User: How can a small protein grip a surface where acidic side chains, costly to strip of water, lie among greasy tryptophans? The target is an integron gene cassette protein from Pseudomonadota.

Target sequence: MEAEDFYKETSIKITLGHLLLAWEVLSDKFSDLQSHDSLSEEERRAIWGLADLLENSLAENGVTEKPQAEWAALISKAKEYMKTVPVDFLE

Starting minibinder: QSEKTIRMIERIVREAGSKEEALERLKYALDHWRVQAEKAARKLAELGEEEELLRAYLEMLYERRLFRAEGLEEVIAELEAQ

A model of the two together, with the target as the first chain:
């Protein structure tokens, strides 16, 4: 792998339910880690960058255009959805 | 007024079947991004000792979430004035 290969942009597909739950976890739980000795600065930057990408995608998919009172129920539905996702995600 | 905020707003207006539906969705989105901006602000206020990297990240989140809310406020005001 050449150094310039690291700048290649890639695409991934993720279901809306997966996106929603992943964003909730990264934005709320991970950002509560004020200092995390098990993660390097570079690893933190990678995760924060991912959380930012998920946040932008979330805003573009309409889930934020609902009453705030419904948010906990929406997260609960996303958790139920994730139970149905097969262990072999690659198929 | 970021490009991402404009894109979100244009989609809501395009998808809504009426002015009333557009306003309802814009107001829900406004409430959402205000709540998220407040969460970032509270986390910033809770940083006790200097955490330079986390502070920079939270400041960026706060600013972006606030910009989304401000863009929504402007469009809501414009539509209500019509």
């Amino acid at each position: 792998m050449e150094a310039e290969d690291f700048y290649k942009e890639t695409s991934i597909k993720i279901t809306l339910g997966h996106l929603l739950l992943a964003w909730e976890v990264l934005s709320d739980k991970f950002s509560d880690l004020q200092s995390h000795d098990s993660l390097s600065e570079e690893e933190r930057r990678a995760i924060w960058g991912l959380a930012d990408l998920l946040e932008n995608s979330l805003a573009e998919n309409g889930v934020t255009e609902k009453p705030q009172a419904e948010w906990a129920a929406l997260i609960s539905k996303a958790k139920e959805y994730m139970k149905t996702v097969p262990v072999d995600f690659l198929e | 007024q970021s490009e991402k905020t404009i894109r979100m707003i244009e989609r809501i207006v395009r998808e809504a079947g009426s002015k009333e539906e557009a306003l309802e969705r814009l107001k829900y989105a406004l409430d959402h991004w205000r709540v998220q901006a407040e969460k970032a602000a509270r986390k910033l206020a809770e940083l006790g000792e200097e955490e330079e990297l986390l502070r920079a990240y939270l400041e960026m989140l706060y600013e972006r979430r606030l910009f989304r809310a401000e863009g929504l406020e402007e469009v809501i005001a414009e539509l209500e004035a019509q």

Expert: It needs to balance polar pairing with nonpolar packing. All structures here are computed models, and the binding outcomes are predictions, not measurements. Each variant alters the incumbent, the best design so far. Substituted residues are the binder's, and the partners they touch are the target's.

User: Arg11 bonds to the Ala59 and Glu60 backbone and pairs with Glu65; Tyr28 rests on Glu65, Lys66 and Pro67. Do arginine 11 to tyrosine and tyrosine 28 to phenylalanine give a stronger or weaker binder?

Expert: Much weaker, by prediction. No reliable pose emerges, so blaming the lost arginine bonds is only a guess.

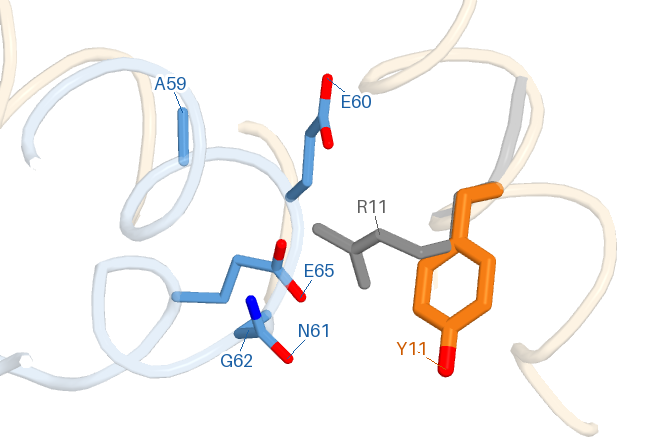
Arginine 11 to tyrosine, overlaid on the earlier pose near Ala59, Glu60 and Glu65, with the old side chain gray, the new orange and target residues blue. Each close-up shows one of several predicted models, with close polar atoms joined by dashes; the text follows the consensus of the predictions, so the two can differ.

User: Arg7 pairs with Glu60; His32 touches Thr64 and Trp71 and bonds to Gln68. Do arginine 7 to glutamine and histidine 32 to phenylalanine favour binding?

Expert: They favour predicted binding, and this becomes the incumbent. Gln7 only grazes Glu60, while Phe32 packs against Trp23, Thr64 and Trp71. A nonpolar ring plausibly suits the tryptophans, though neither substitution is isolated.

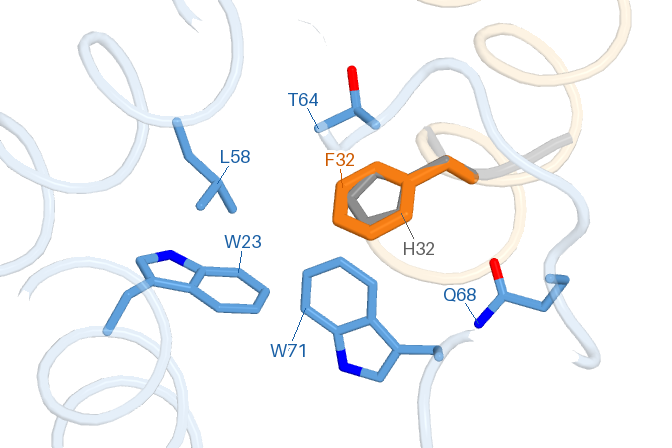
Histidine 32 to phenylalanine, near Trp23, Thr64, Gln68 and Trp71.

User: Arg11 holds Ala59, Glu60 and Glu65; Leu53 lies against Glu41 and Trp48. How does arginine 11 to valine with leucine 53 to phenylalanine compare with the incumbent?

Expert: Its predicted affinity falls far short. Phe53 keeps both partners, but short, uncharged Val11 has no lasting contact, the likelier cost.

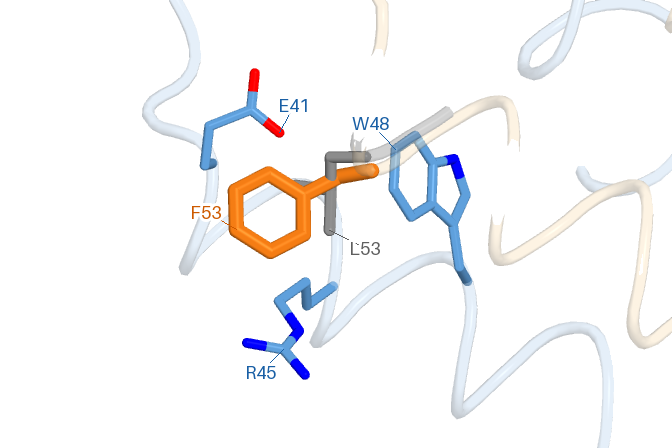
Leucine 53 to phenylalanine, near Glu41, Arg45 and Trp48.

User: Tyr28 covers Glu65 through Pro67, and loop residue Glu51 touches Leu33. Stronger or weaker with tyrosine 28 to asparagine and glutamate 51 to aspartate?

Expert: Stronger in the models, so both carry forward. Asn28 keeps the packing and bonds to Glu65's backbone, Asp51 pairs with Arg44, and the binder's Tyr57 gains a hydrogen bond to Asp52. Any of these could help.

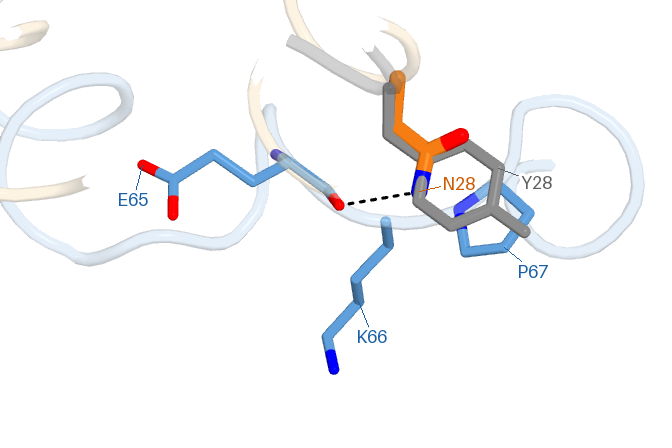
Tyrosine 28 to asparagine, beside Glu65, Lys66 and Pro67.

User: Ile12 packs against Glu65, and Arg64 pairs with Asp52. Do isoleucine 12 to asparagine and arginine 64 to lysine favour binding?

Expert: They disfavour it, as modelled. Lys64 keeps the salt bridge and bonds to Asn56, but Asn12 hardly reaches Glu65. The binder's neighbouring Arg11 loses its bonds to Ala59 and Glu65, which may explain the decline.

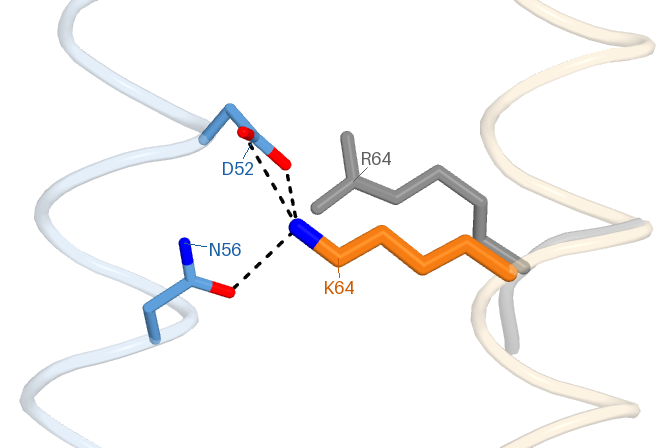
Arginine 64 to lysine, near Asp52 and Asn56.

User: Lys4 touches Asn56 and pairs with Glu60; Ala29 skims Thr64 and Glu65. How does lysine 4 to aspartate with alanine 29 to methionine compare?

Expert: It is predicted to trail the incumbent badly. Met29 packs against Glu65, while Asp4 puts negative charge beside Glu60, probably turning attraction into repulsion.

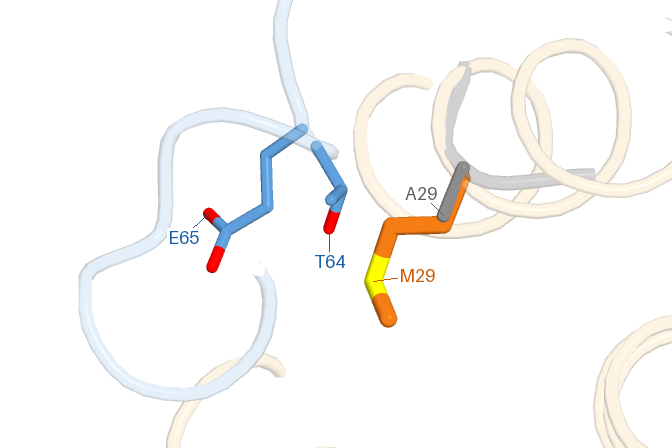
Alanine 29 to methionine, near Thr64 and Glu65.

User: Ala29 has that light contact, and Leu53 meets Glu41, Arg44 and Trp48. Stronger or weaker with alanine 29 to glycine and leucine 53 to isoleucine?

Expert: Weaker, the prediction says. Gly29 still skims the surface, but Ile53 loses Arg44. Glycine and beta-branched isoleucine may also suit the binder's helices less well.

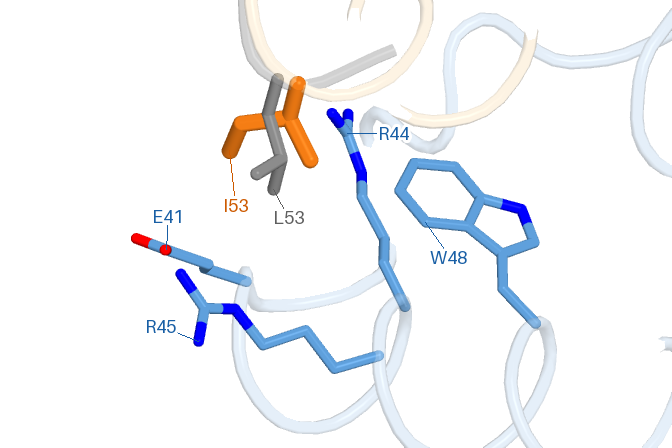
Leucine 53 to isoleucine, near Glu41, Arg44, Arg45 and Trp48.

User: Lys4 meets Asn56 and Glu60, and Trp33 rests on Glu55. Do lysine 4 to phenylalanine and tryptophan 33 to tyrosine favour binding?

Expert: They favour computed binding, giving a new incumbent. Phe4 lies across Asn56, Ala59 and Glu60. Tyr33 only brushes Glu55 and Ala59, while the binder's Phe32 now reaches Glu55. Broader ring packing may outweigh the lost salt bridge.

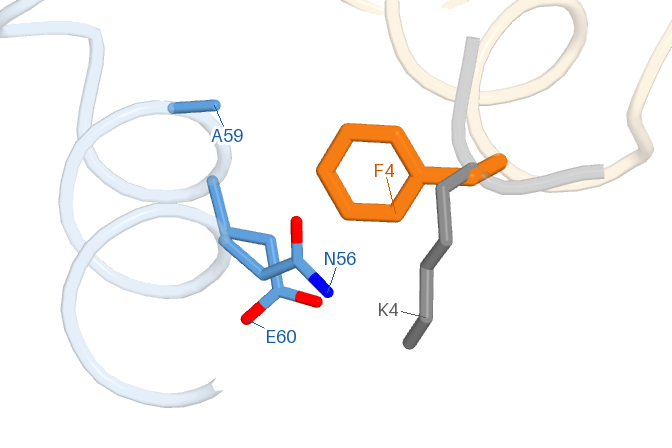
Lysine 4 to phenylalanine, beside Asn56, Ala59 and Glu60.

User: Neither Ala45 nor Leu66 consistently touches the target. How does alanine 45 to glutamate with leucine 66 to threonine compare?

Expert: Its expected affinity closely matches the incumbent's, so neither is kept. Both new residues also stay clear of the target, presumably why little changes.

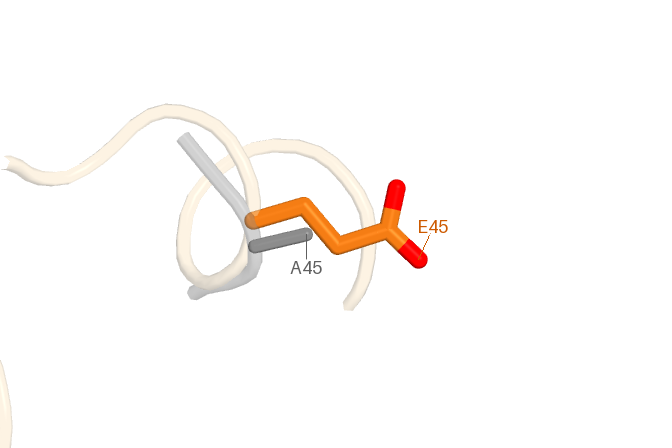
Alanine 45 to glutamate, with no target residue close enough to draw.

User: Ile12 touches Glu65; Phe32 meets Trp23, Glu55, Thr64 and Trp71. Stronger or weaker with isoleucine 12 to methionine and phenylalanine 32 to tryptophan?

Expert: Neither; predicted binding is comparable, and the incumbent stays. Both keep their partners, suggesting room for a larger ring at 32.

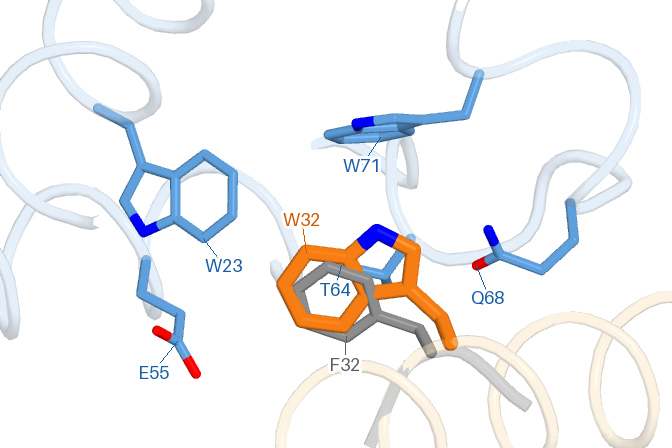
Phenylalanine 32 to tryptophan, near Trp23, Glu55, Thr64, Gln68 and Trp71.

User: Tyr57 packs against Trp48 and bonds to Asp52, which Arg64 also pairs with. Do tyrosine 57 to glutamine and arginine 64 to methionine favour binding?

Expert: The models say they disfavour it. The pose shifts, Gln57 bonds to Arg45 instead, and Met64 scarcely meets Asp52. Giving up both bonds to that aspartate probably costs more than the new ones return.

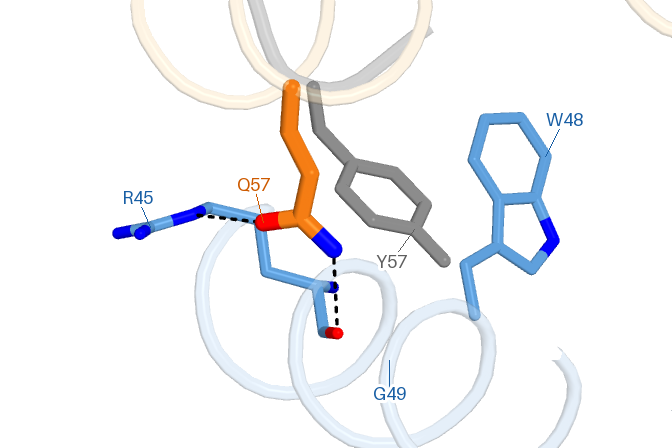
Tyrosine 57 to glutamine, with the old binder overlaid on the new pose, near Arg45 and Trp48.

User: Leu54 packs against Gln34 and Trp48; Met60 grazes Asp52. How does leucine 54 to glutamine with methionine 60 to phenylalanine compare?

Expert: It falls short in predicted affinity. Gln54 keeps only Trp48, Phe60 finds no steady partner, and the binder's Asp51 and Tyr57 lose their polar bonds. The patch around Trp48 may prefer a greasier neighbour.

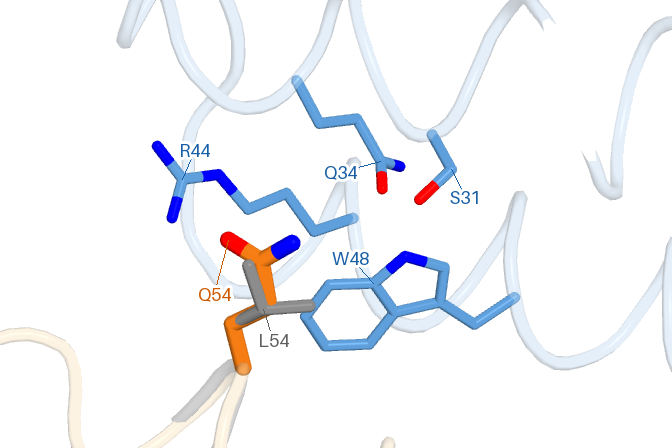
Leucine 54 to glutamine, near Ser31, Gln34, Arg44 and Trp48.

User: Arg11 holds Ala59's backbone and Glu65; Ala29 skims Thr64 and Glu65. Stronger or weaker with arginine 11 to methionine and alanine 29 to lysine?

Expert: Weaker, as computed. Met11 loses contact, while Lys29 takes over both of arginine's partners and bonds to Thr64. The contacts alone don't explain the drop.

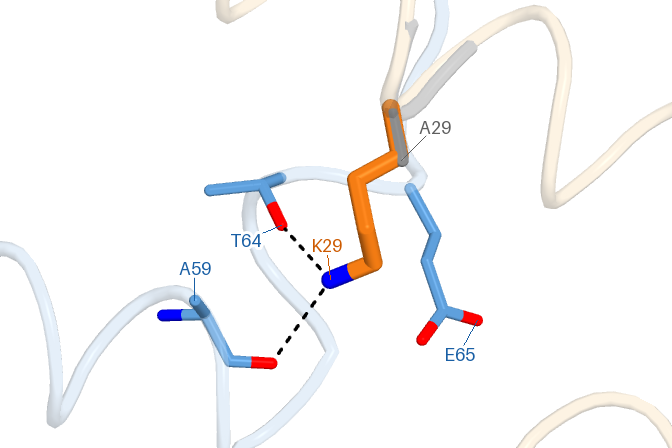
Alanine 29 to lysine, near Ala59, Thr64 and Glu65.

User: Asn28 bonds to Glu65's backbone, and Arg64 pairs with Asp52. Do asparagine 28 to aspartate and arginine 64 to asparagine favour binding?

Expert: They are expected to disfavour it. Asp28 still packs but, lacking a side-chain donor, loses the hydrogen bond. Asn64 no longer reaches Asp52. Either loss could matter.

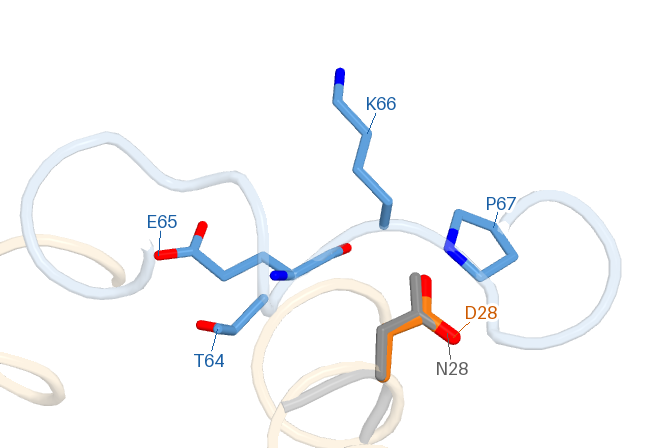
Asparagine 28 to aspartate, near Thr64, Glu65, Lys66 and Pro67.

User: Ile12 rests on Glu65; Tyr57 meets Trp48 and Asp52. How does isoleucine 12 to glutamate with tyrosine 57 to phenylalanine compare?

Expert: Its modelled affinity is far below the incumbent's. Glu12 crowds Glu65 with like charge, and the binder's Arg25 loses its salt bridge there. Phe57 keeps Trp48 but has no hydroxyl for Asp52. Both substitutions plausibly hurt.

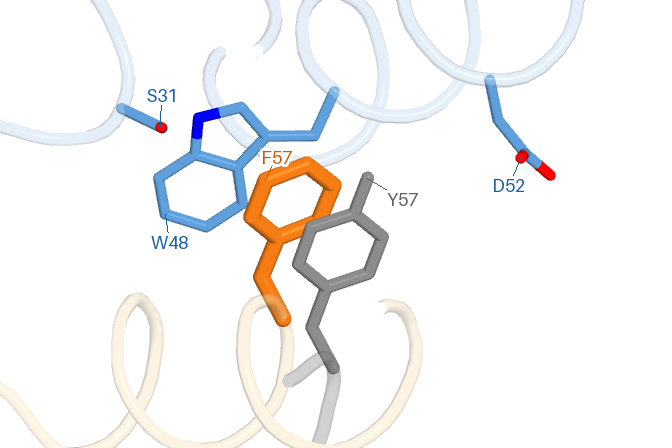
Tyrosine 57 to phenylalanine, near Ser31, Trp48 and Asp52.

User: Phe32 spans Trp23, Glu55, Thr64 and Trp71; Val35 touches Gln68. Stronger or weaker with phenylalanine 32 to leucine and valine 35 to isoleucine?

Expert: Much weaker in prediction. Ile35 keeps Gln68, but Leu32 loses Trp23 and Glu55, suggesting that spanning the tryptophans takes a broad ring.

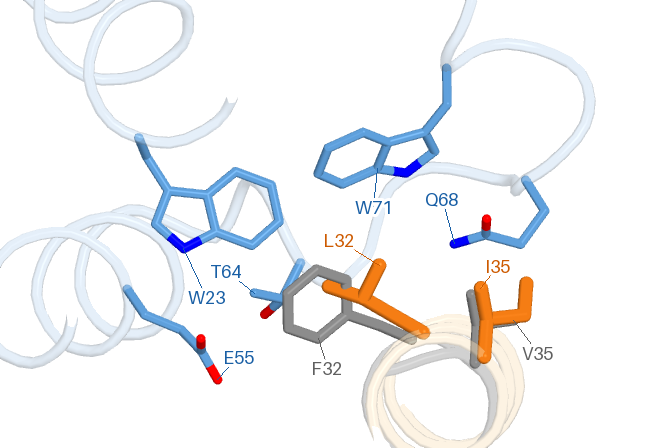
Phenylalanine 32 to leucine and valine 35 to isoleucine, near Trp23, Gln68 and Trp71.

User: Phe4 covers Asn56, Ala59 and Glu60; Arg68 bonds to Asn56. Do phenylalanine 4 to tyrosine and arginine 68 to lysine favour binding?

Expert: They strongly disfavour predicted binding. Tyr4 loses Ala59, and Lys68 merely brushes Glu55 and Asn56. The added hydroxyl may displace the ring, or lysine may lack the reach.

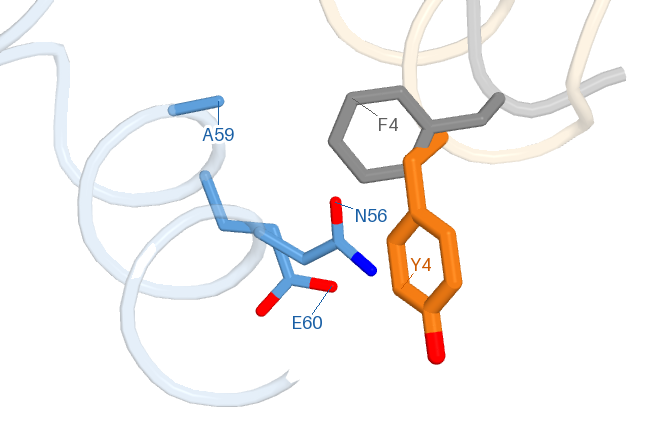
Phenylalanine 4 to tyrosine, near Asn56, Ala59 and Glu60.

User: Phe4 covers that same patch, and Phe32 spans the tryptophans. How does phenylalanine 4 to alanine with phenylalanine 32 to tryptophan compare?

Expert: It is predicted to fall short. Ala4 touches only Asn56. Trp32 keeps its partners and appeared tolerated earlier, so the missing ring at 4 is the likelier cause.

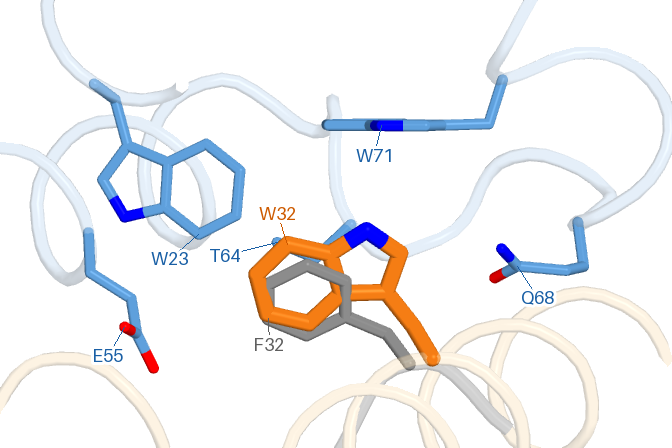
Phenylalanine 32 to tryptophan, beside Trp23, Glu55, Thr64 and Trp71.

User: Phe4 lies on Asn56, Ala59 and Glu60, and Ile12 on Glu65. Stronger or weaker with phenylalanine 4 to leucine and isoleucine 12 to leucine?

Expert: Far weaker, as modelled. Leu12 keeps Glu65, and Leu4 loses Ala59. That hardly explains so large a drop, since alanine at 4 loses more contact yet its variant suffers less.

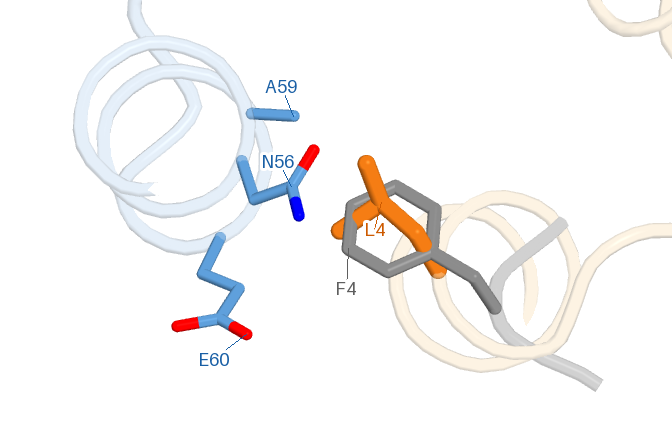
Phenylalanine 4 to leucine, near Asn56, Ala59 and Glu60.

User: Which design is best overall, and what does this target want?

Expert: The best carries Phe4, Gln7, Asn28, Phe32, Tyr33 and Asp51. It is predicted to bind far better than the start, with a confidently modelled interface.

Final sequence: QSEFTIQMIERIVREAGSKEEALERLKNALDFYRVQAEKAARKLAELGEEDELLRAYLEMLYERRLFRAEGLEEVIAELEAQ

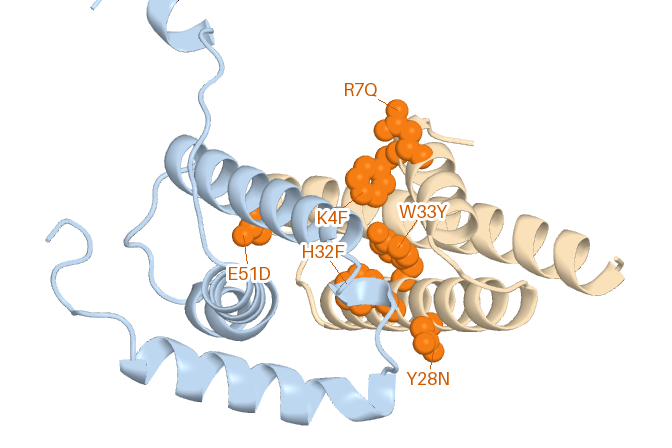
The final complex, with the target pale blue, the binder pale orange and side chains that differ from the start as orange spheres.

The predictions favour rings on the target's nonpolar patches: phenylalanine at binder position 4 over Ala59, phenylalanine or tryptophan at 32 against Trp23 and Trp71, and tyrosine at 57, touching Trp48 while bonding to Asp52. Leucines at 53 and 54 complete the packing on Trp48.

Around these, they favour matched polar groups. The target's Glu65 takes the binder's Arg11, Arg25 and Asn28, with isoleucine or methionine at 12 alongside. The binder's Arg64, Arg68 and Asp51 meet Asp52, Asn56 and Arg44, respectively.

Because substitutions come in pairs, individual preferences remain inferences. Still, the predictions argue against acids beside the target's Glu60 or Glu65, against trading the binder's rings at 4 and 32 for smaller aliphatic side chains, and against replacing its arginines at 11 and 64.